Substitutions in a nanobody designed against a Pseudomonas DUF4102 domain-containing protein

Target sequence: MRVGCVCSLTTKTVEKIIRAGLAGMTNDGDGLYLKVGRSGGASWIFRYKIAGKSRDMGLGGSPEVSLAKAREKAAEARSRSAHQS

Starting nanobody: QVKLEESGGGLVQAGRSLRLSCAASEHIDFGYGMGWFRQAPGKERESVAVISRDGSETSYADSVKGRFTISRDNAKKTLYLQMNSLKPEDTAVYYCAAPDSYDEYGISWGQGTQVTVSS

Computed backbone of the complex, before any changes:
């Protein structure tokens, strides 16, 4: 598939999704997802591929890790993933 | 099989109202929050409204607050969006979103219903 099924997140949208308990992973783009657990709680995930297989890397919990910080961490992880392909 | 099906879209004059419905199949976990999102041409998909599993918590985008109302009927497994005082900037494809019953991390999206508001 492709990159374009992105729901561009904002801090307000992150809060709304968590409060409502919209469980699952919401795509912010470039491999970054907001994951809301079925029991509550939220964390940031970077999804990447190694040898054609998708892998998930935890970037920390929300709100301890902000949207801005999660994007920074994803960018750093993305750079490392590209060099190791 | 369609897991989520939006309906109720159409072409309407500014200032008028529409009511969107989203019918969910058995493959949708109606025990969690759900939401309406929209995507205008050339823009990314944005949150319009979200609602908790029992309807006690609702949240809206600032641009629609006071004009749109999200609701759900858990017995009928249906999500609704009442859209009043529509504006041309509300023109978009509207999607419902809900957790998938079989993919713990999956969010299912409907195919969308077009809302076009003429000035």
């Amino acid at each position: 598939m492709r990159v374009g099924c992105v729901c561009s997140l904002t801090t307000k949208t992150v809060e709304k999704i968590i409060r409502a308990g919209l469980a699952g992973m919401t795509n912010d783009g470039d491999g970054l997802y907001l994951k809301v657990g079925r029991s509550g709680g939220a964390s940031w995930i970077f999804r990447y591929k190694i040898a054609g297989k998708s892998r998930d890397m935890g970037l920390g919990g929300s709100p301890e890790v902000s949207l801005a910080k999660a994007r920074e961490k994803a960018a750093e992880a993305r750079s490392r993933s590209a060099h190791q392909s | 099989q369609v897991k989520l099906e939006e309906s109720g879209g159409g072409l309407v004059q500014a200032g008028r109202s529409l009511r969107l419905s989203c019918a969910a199949s058995e493959h949708i976990d109606f025990g969690y929050g759900m939401g309406w999102f929209r995507q205008a041409p050339g823009k990314e998909r944005e949150s319009v409204a979200v609602i908790s599993r029992d309807g006690s918590e609702t949240s809206y985008a600032d641009s629609v607050k006071g004009r749109f109302t999200i609701s759900r009927d858990n017995a009928k497994k249906t999500l609704y969006l009442q859209m009043n005082s529509l504006k041309p900037e509300d023109t978009a494809v509207y999607y419902c979103a809900a957790p998938d019953s079989y993919d713990e991390y999956g969010i299912s999206w409907g195919q969308g219903t077009q809302v076009t508001v003429s000035s």

Residues were numbered sequentially along each chain, without an antibody numbering scheme. The site comprised a target helix running through Lys12, Lys16, Ile17, Arg19 and Ala20, the Gly21–Gly24 loop, strand residues Met25, Thr26 and Lys35, and the Gly4–Ser8 and Arg38 loops. The nanobody's CDR2 faced the helix, CDR1 and CDR3 met the Gly21–Met25 stretch and Arg38, and its framework reached Cys7, Ser8 and Lys12.

All structures and effects on binding were computed, and none was measured. Each mutant was built on the current lead, initially the starting nanobody, and compared with it.

Ser52Tyr lowered predicted affinity sharply. The small CDR2 serine had rested against target Ala20, and with tyrosine there the model could not place the nanobody reliably. A phenol ring was probably too large for such a close approach to the helix.

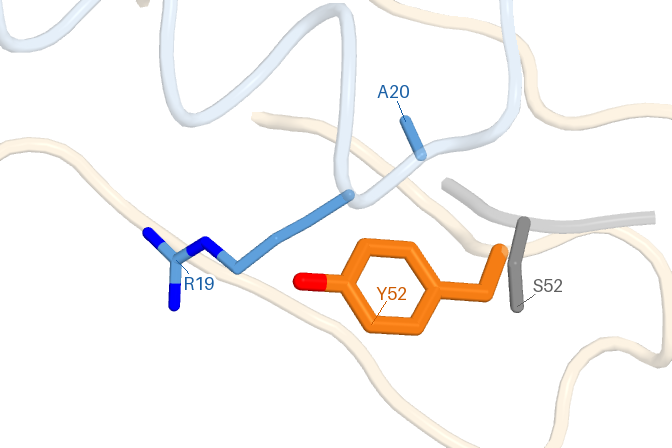
Ser52Tyr beside target Arg19 and Ala20, with the old side chain gray, the new one orange and target residues blue, as in all close-ups. Throughout, dashed lines are the polar contacts of just the one model drawn; the discussion ignores those that don't recur across predictions.

Tyr32Gly + Ile107Pro was predicted to be deleterious. In CDR1, Tyr32 had lain against target Ala23 and Arg38, whereas glycine only grazed Gly21. In CDR3, Pro107 kept the contact with target Gly24, and neighboring Gly106 gained a backbone hydrogen bond to Met25. However, binder Ser52 lost its packing with Ala20, as did Tyr105 with Lys35. Removal of the ring was a plausible cause, though the substitutions were not separated.

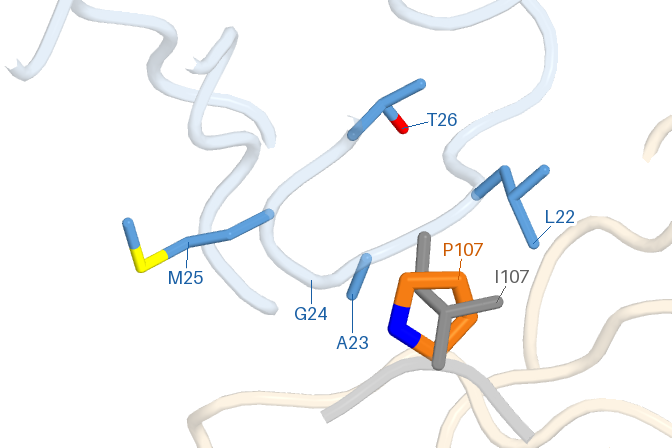
Ile107Pro beside target Leu22 through Thr26.

With Gly33Leu + Asp100Glu, predicted affinity fell steeply. Gly33 in CDR1 had formed a backbone hydrogen bond with target Gly21, and Asp100 in CDR3 a hydrogen bond to target Arg38 involving backbone. No dependable complex emerged. Leucine may have crowded the meeting of the two main chains, or the longer acid may have disturbed CDR3.

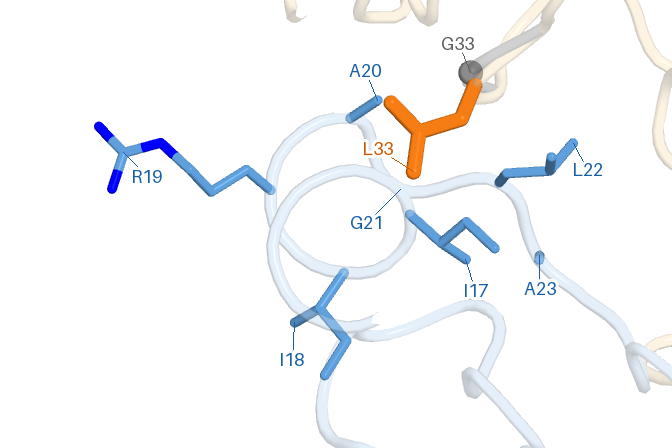
Gly33Leu laid onto the earlier design's pose, beside target Ile17 through Ala23.

Predicted affinity was much lower for Asp29Ser + Ile107Leu. Asp29 in CDR1 had made a salt bridge with target Arg38, and Ile107 had covered target Gly24. The mutant's placement was uncertain. Serine removed the charge and leucine moved the side chain's branch point, and either could have been responsible.

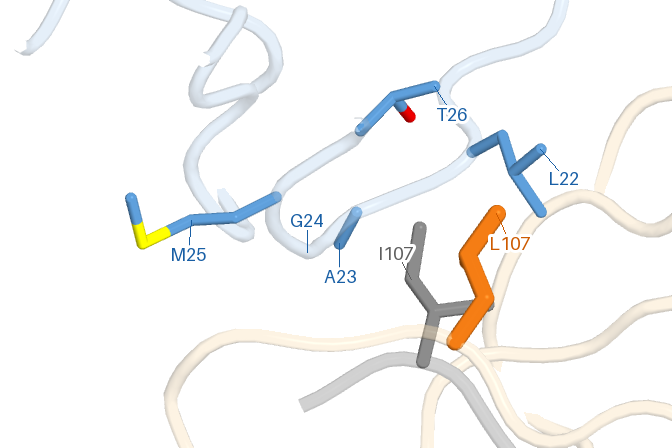
Ile107Leu beside target Leu22 through Thr26.

Tyr32Arg + Asp100Tyr was predicted to be strongly deleterious. Both original residues had contacted target Arg38, and the mutant had no trustworthy binding mode. Adding a positive charge and removing a negative one near that arginine may have made the surfaces repel each other.

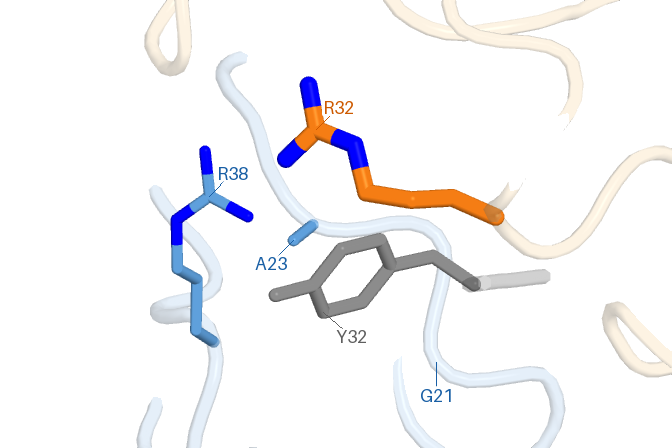
Tyr32Arg beside target Gly21, Ala23 and Arg38.

Ala98Arg caused a large decrease in predicted affinity. This alanine at the base of CDR3 had only brushed target Leu22, yet its replacement left the complex poorly defined. A long, charged side chain probably fitted badly beneath the loop, near a hydrophobic part of the target.

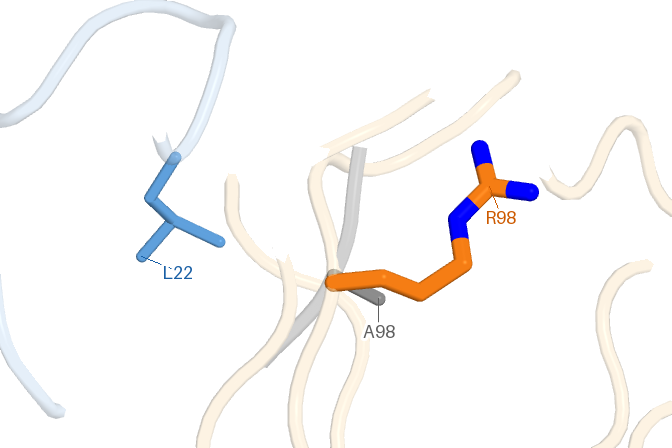
Ala98Arg beside target Leu22.

For Met34Trp + Tyr105Leu, predicted affinity dropped substantially. Met34 in CDR1 had made marginal contact with target Leu22. Tyr105 in CDR3 had hydrogen-bonded backbone to backbone with target Met25, lain against Met25 and Lys35, and hydrogen-bonded to Lys35. The model found no convincing arrangement for the mutant. Leucine lacked the ring and hydroxyl suited to a lysine neighbor, while tryptophan may have strained the nanobody's core.

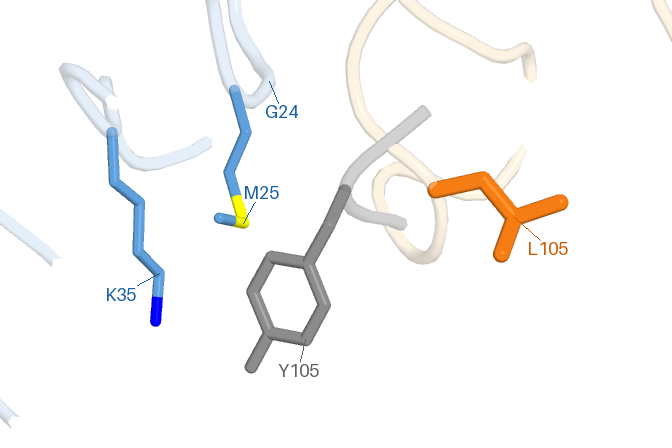
Tyr105Leu laid onto the earlier design's pose, beside target Gly24, Met25 and Lys35.

Pro99Tyr reduced predicted affinity markedly. The CDR3 proline had nestled against target Leu22 and Ala23, and the mutant could not be docked with confidence. Tyrosine likely overfilled this spot and also released proline's restraint on the loop.

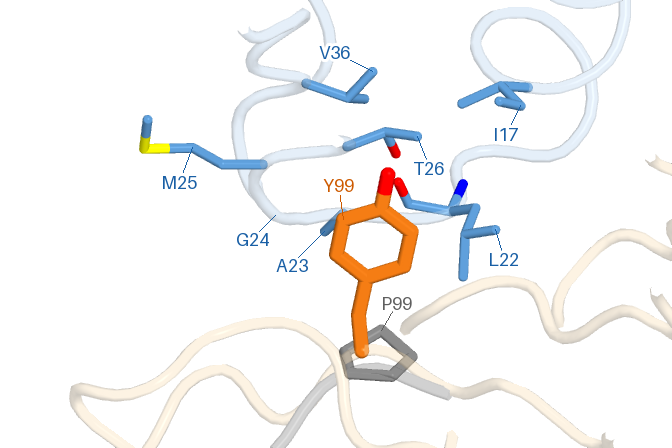
Pro99Tyr laid onto the earlier design's pose, near target Ile17, Leu22 through Thr26 and Val36.

Ile107Thr was predicted to be highly deleterious. Isoleucine's contact with target Gly24 gave way to an unresolved interface. Threonine kept the beta branch but was smaller and polar, which suggested that the target loop needed nonpolar cover here.

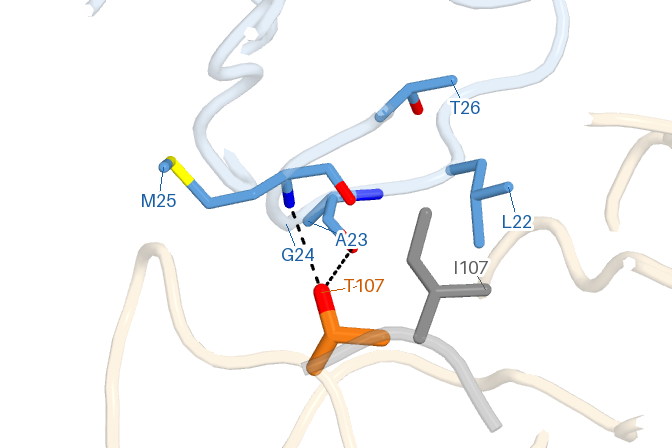
Ile107Thr beside target Leu22 through Thr26.

Ala97Leu + Asp100Leu left predicted affinity far lower. Ala97, at the start of CDR3, had just reached target Leu22, and Asp100 had hydrogen-bonded to target Arg38. No reliable orientation remained. Crowding at the loop's base or loss of the acid could have explained this. Asp100 had been changed only in pairs, so its own contribution was unknown.

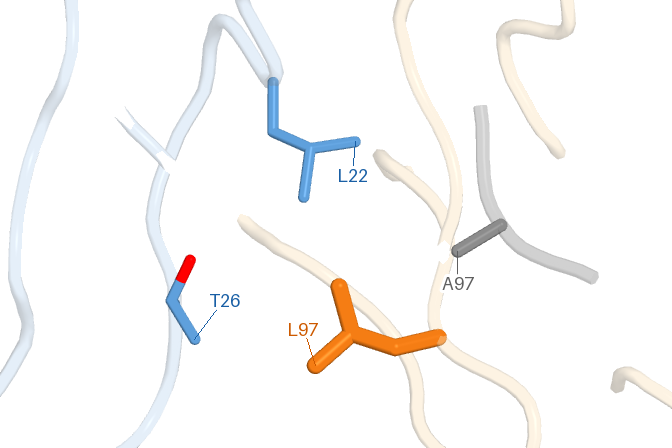
Ala97Leu near target Leu22 and Thr26.

Predicted affinity fell heavily with Pro99Glu. The mutant lacked a credible pose to replace the one that held proline against target Leu22 and Ala23. With both an aromatic and an acidic replacement disfavored, the position appeared to need proline's compact, rigid, nonpolar ring.

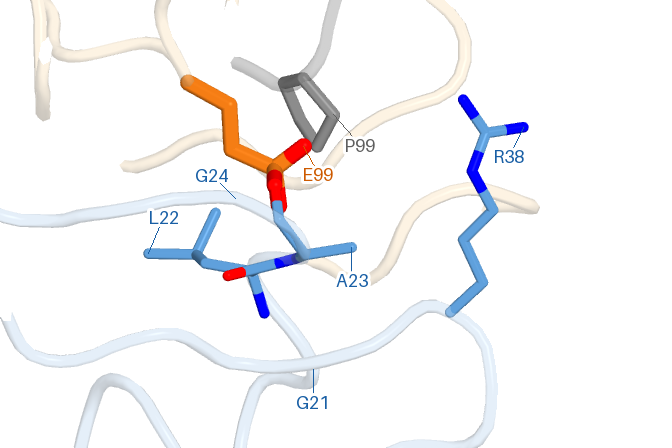
Pro99Glu beside target Gly21 through Gly24 and Arg38.

Glu57Tyr raised predicted affinity. In CDR2, a salt bridge with target Arg19 was exchanged for packing against both Arg19 and Ala20. Binder Ile107 also gained contact with target Met25, while framework Glu44 lost its hydrogen bond to target Ser8. An aromatic ring can lie along an arginine side chain and cover an adjacent methyl group, which may have been worth more than an exposed ion pair. This mutant became the current lead.

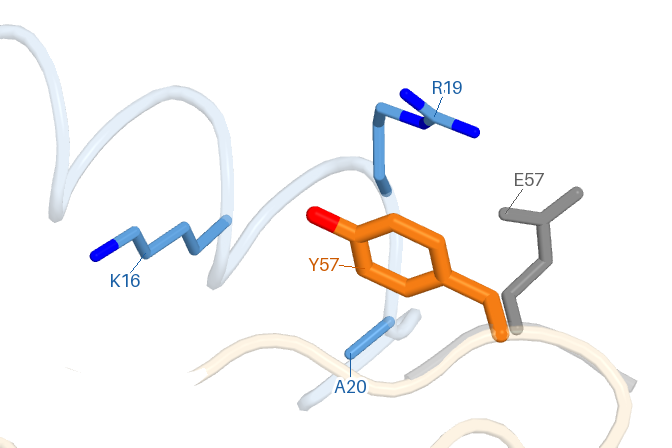
Glu57Tyr beside target Lys16, Arg19 and Ala20.

With Val50His + Ser101Arg, predicted affinity increased. Val50 in CDR2 had touched target Lys16 and Ala20, whereas histidine reached Ile17, and binder Ile107 added a contact with target Leu22. CDR3 position 101 had no persistent target contact as either serine or arginine. Histidine's fit against the helix was the more visible explanation, but an indirect effect of arginine could not be excluded. Both substitutions joined Tyr57 in the current lead.

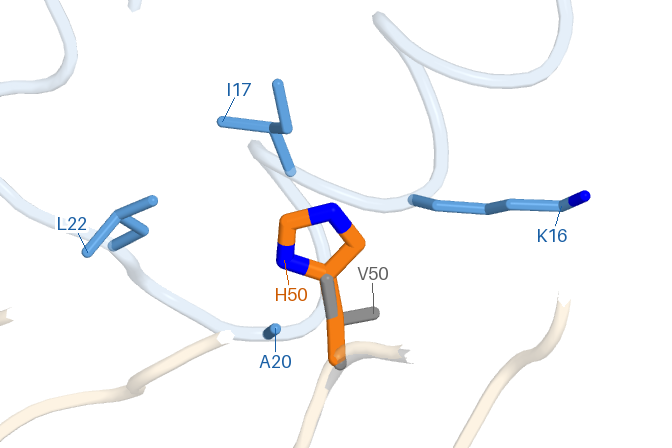
Val50His beside target Lys16, Ile17, Ala20 and Leu22.

Ile51Val + Ala98Leu produced a large fall in predicted affinity. Ile51 in CDR2 had skimmed target Ala20, and Ala98 had skimmed Leu22. The mutant's binding mode was indeterminate. Together with Ala98Arg, this hinted at limited room at position 98, although valine's share was unknown.

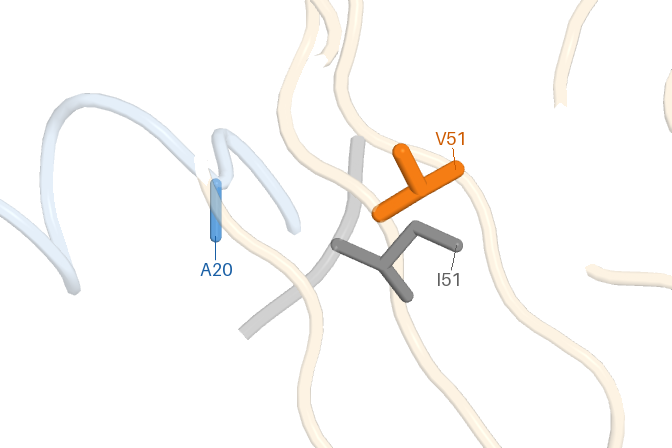
Ile51Val beside target Ala20.

Predicted affinity decreased with Ile51Leu + Glu104Asp. Leu51 remained on the fringe of target Ala20. In CDR3, Glu104 had only faint contact with target Gly24 and Arg38 in the current lead, whereas aspartate formed a salt bridge with Arg38. Binder His50 also gained packing against Ala20. These added contacts did not explain the decrease.

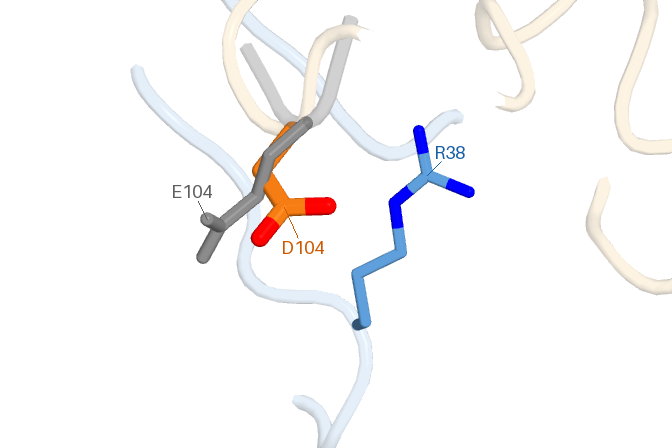
Glu104Asp beside target Arg38.

Tyr57Pro was predicted to be severely deleterious. Tyrosine's packing against target Arg19 and Ala20 disappeared, and proline held no lasting contact. Binder Ser52 also lost Ala20, Tyr60 its backbone hydrogen bond to target Lys16, and Arg45 its backbone pairing with target Ser8. Such widespread losses suggested that proline distorted CDR2 or shifted the whole nanobody.

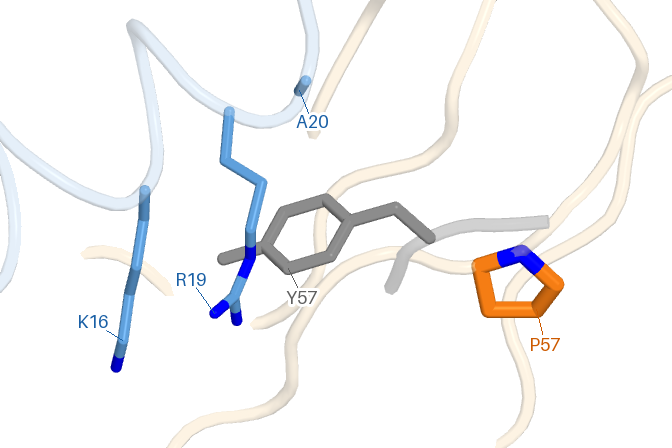
Tyr57Pro beside target Lys16, Arg19 and Ala20.

Ser52Gly was predicted to be neutral. Serine's packing against target Ala20 dwindled to a glancing contact. Given the earlier tyrosine result, small size seemed to matter more here than the serine hydroxyl. The current lead kept Ser52.

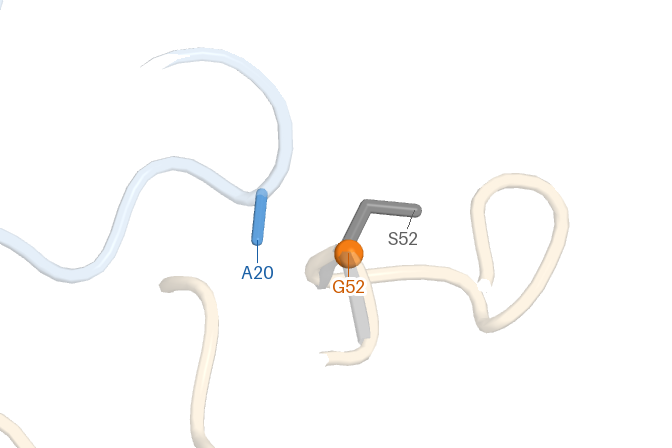
Ser52Gly beside target Ala20.

Tyr57Glu + Ile107Leu lowered predicted affinity greatly. Tyr57 had covered target Arg19 and Ala20, and Ile107 by now spanned target Leu22, Gly24, Met25 and Thr26. The complex could no longer be modelled with assurance. Because the starting nanobody had adopted a defined pose with Glu57, and both Leu107 mutants lacked one, isoleucine's shape may have mattered as well as its hydrophobicity. Leucine was never tested alone, however.

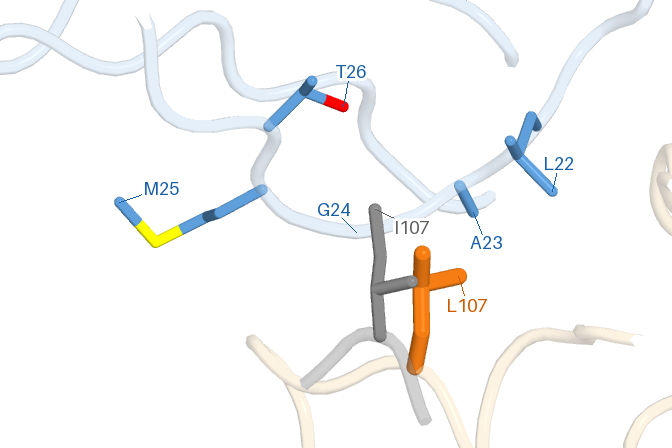
Ile107Leu beside target Leu22 through Thr26.

The best design overall carried Val50His + Glu57Tyr + Ser101Arg. Its predicted affinity was much higher than the starting nanobody's, and its interface was modelled with confidence.

Final nanobody: QVKLEESGGGLVQAGRSLRLSCAASEHIDFGYGMGWFRQAPGKERESVAHISRDGSYTSYADSVKGRFTISRDNAKKTLYLQMNSLKPEDTAVYYCAAPDRYDEYGISWGQGTQVTVSS

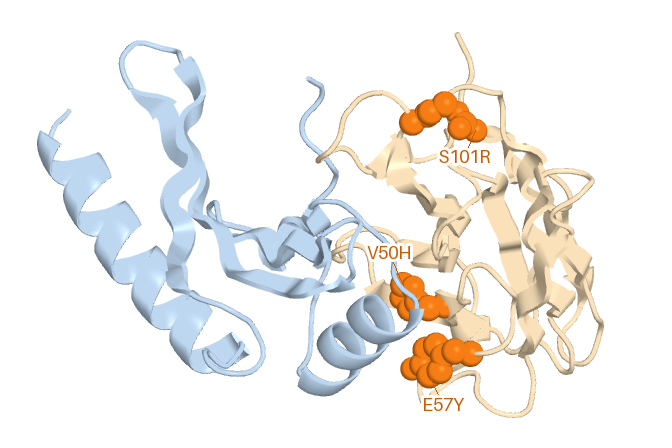
The final complex, with the target pale blue, the binder pale orange and side chains that differ from the start as orange spheres.

Along the target helix, the predictions favored an aromatic side chain at binder position 57 to cover Arg19 and Ala20, and a small one at 52. They also favored His50 against Ile17, though only as tested with Arg101. Over the target's Leu22–Thr26 stretch, they favored compact nonpolar residues, specifically Pro99 and Ile107, with alanine kept at 98.

The favored design also retained contacts whose individual value was not isolated. Binder Asp29, Tyr32 and Asp100 surrounded target Arg38, Gly33 paired with the Gly21 backbone, and Tyr105 engaged Met25 and Lys35. From the framework, Asp62 formed a salt bridge with target Lys12, Tyr60 hydrogen-bonded to Lys16, and Phe37, Arg45 and Trp109 gathered around Cys7.

The predictions argued against bulk at 52, arginine at 98, tyrosine or glutamate at 99, threonine at 107 and proline at 57. An additional salt bridge did not guarantee higher predicted affinity, and close-fitting cover of the helix and adjoining loop appeared to be the better guide.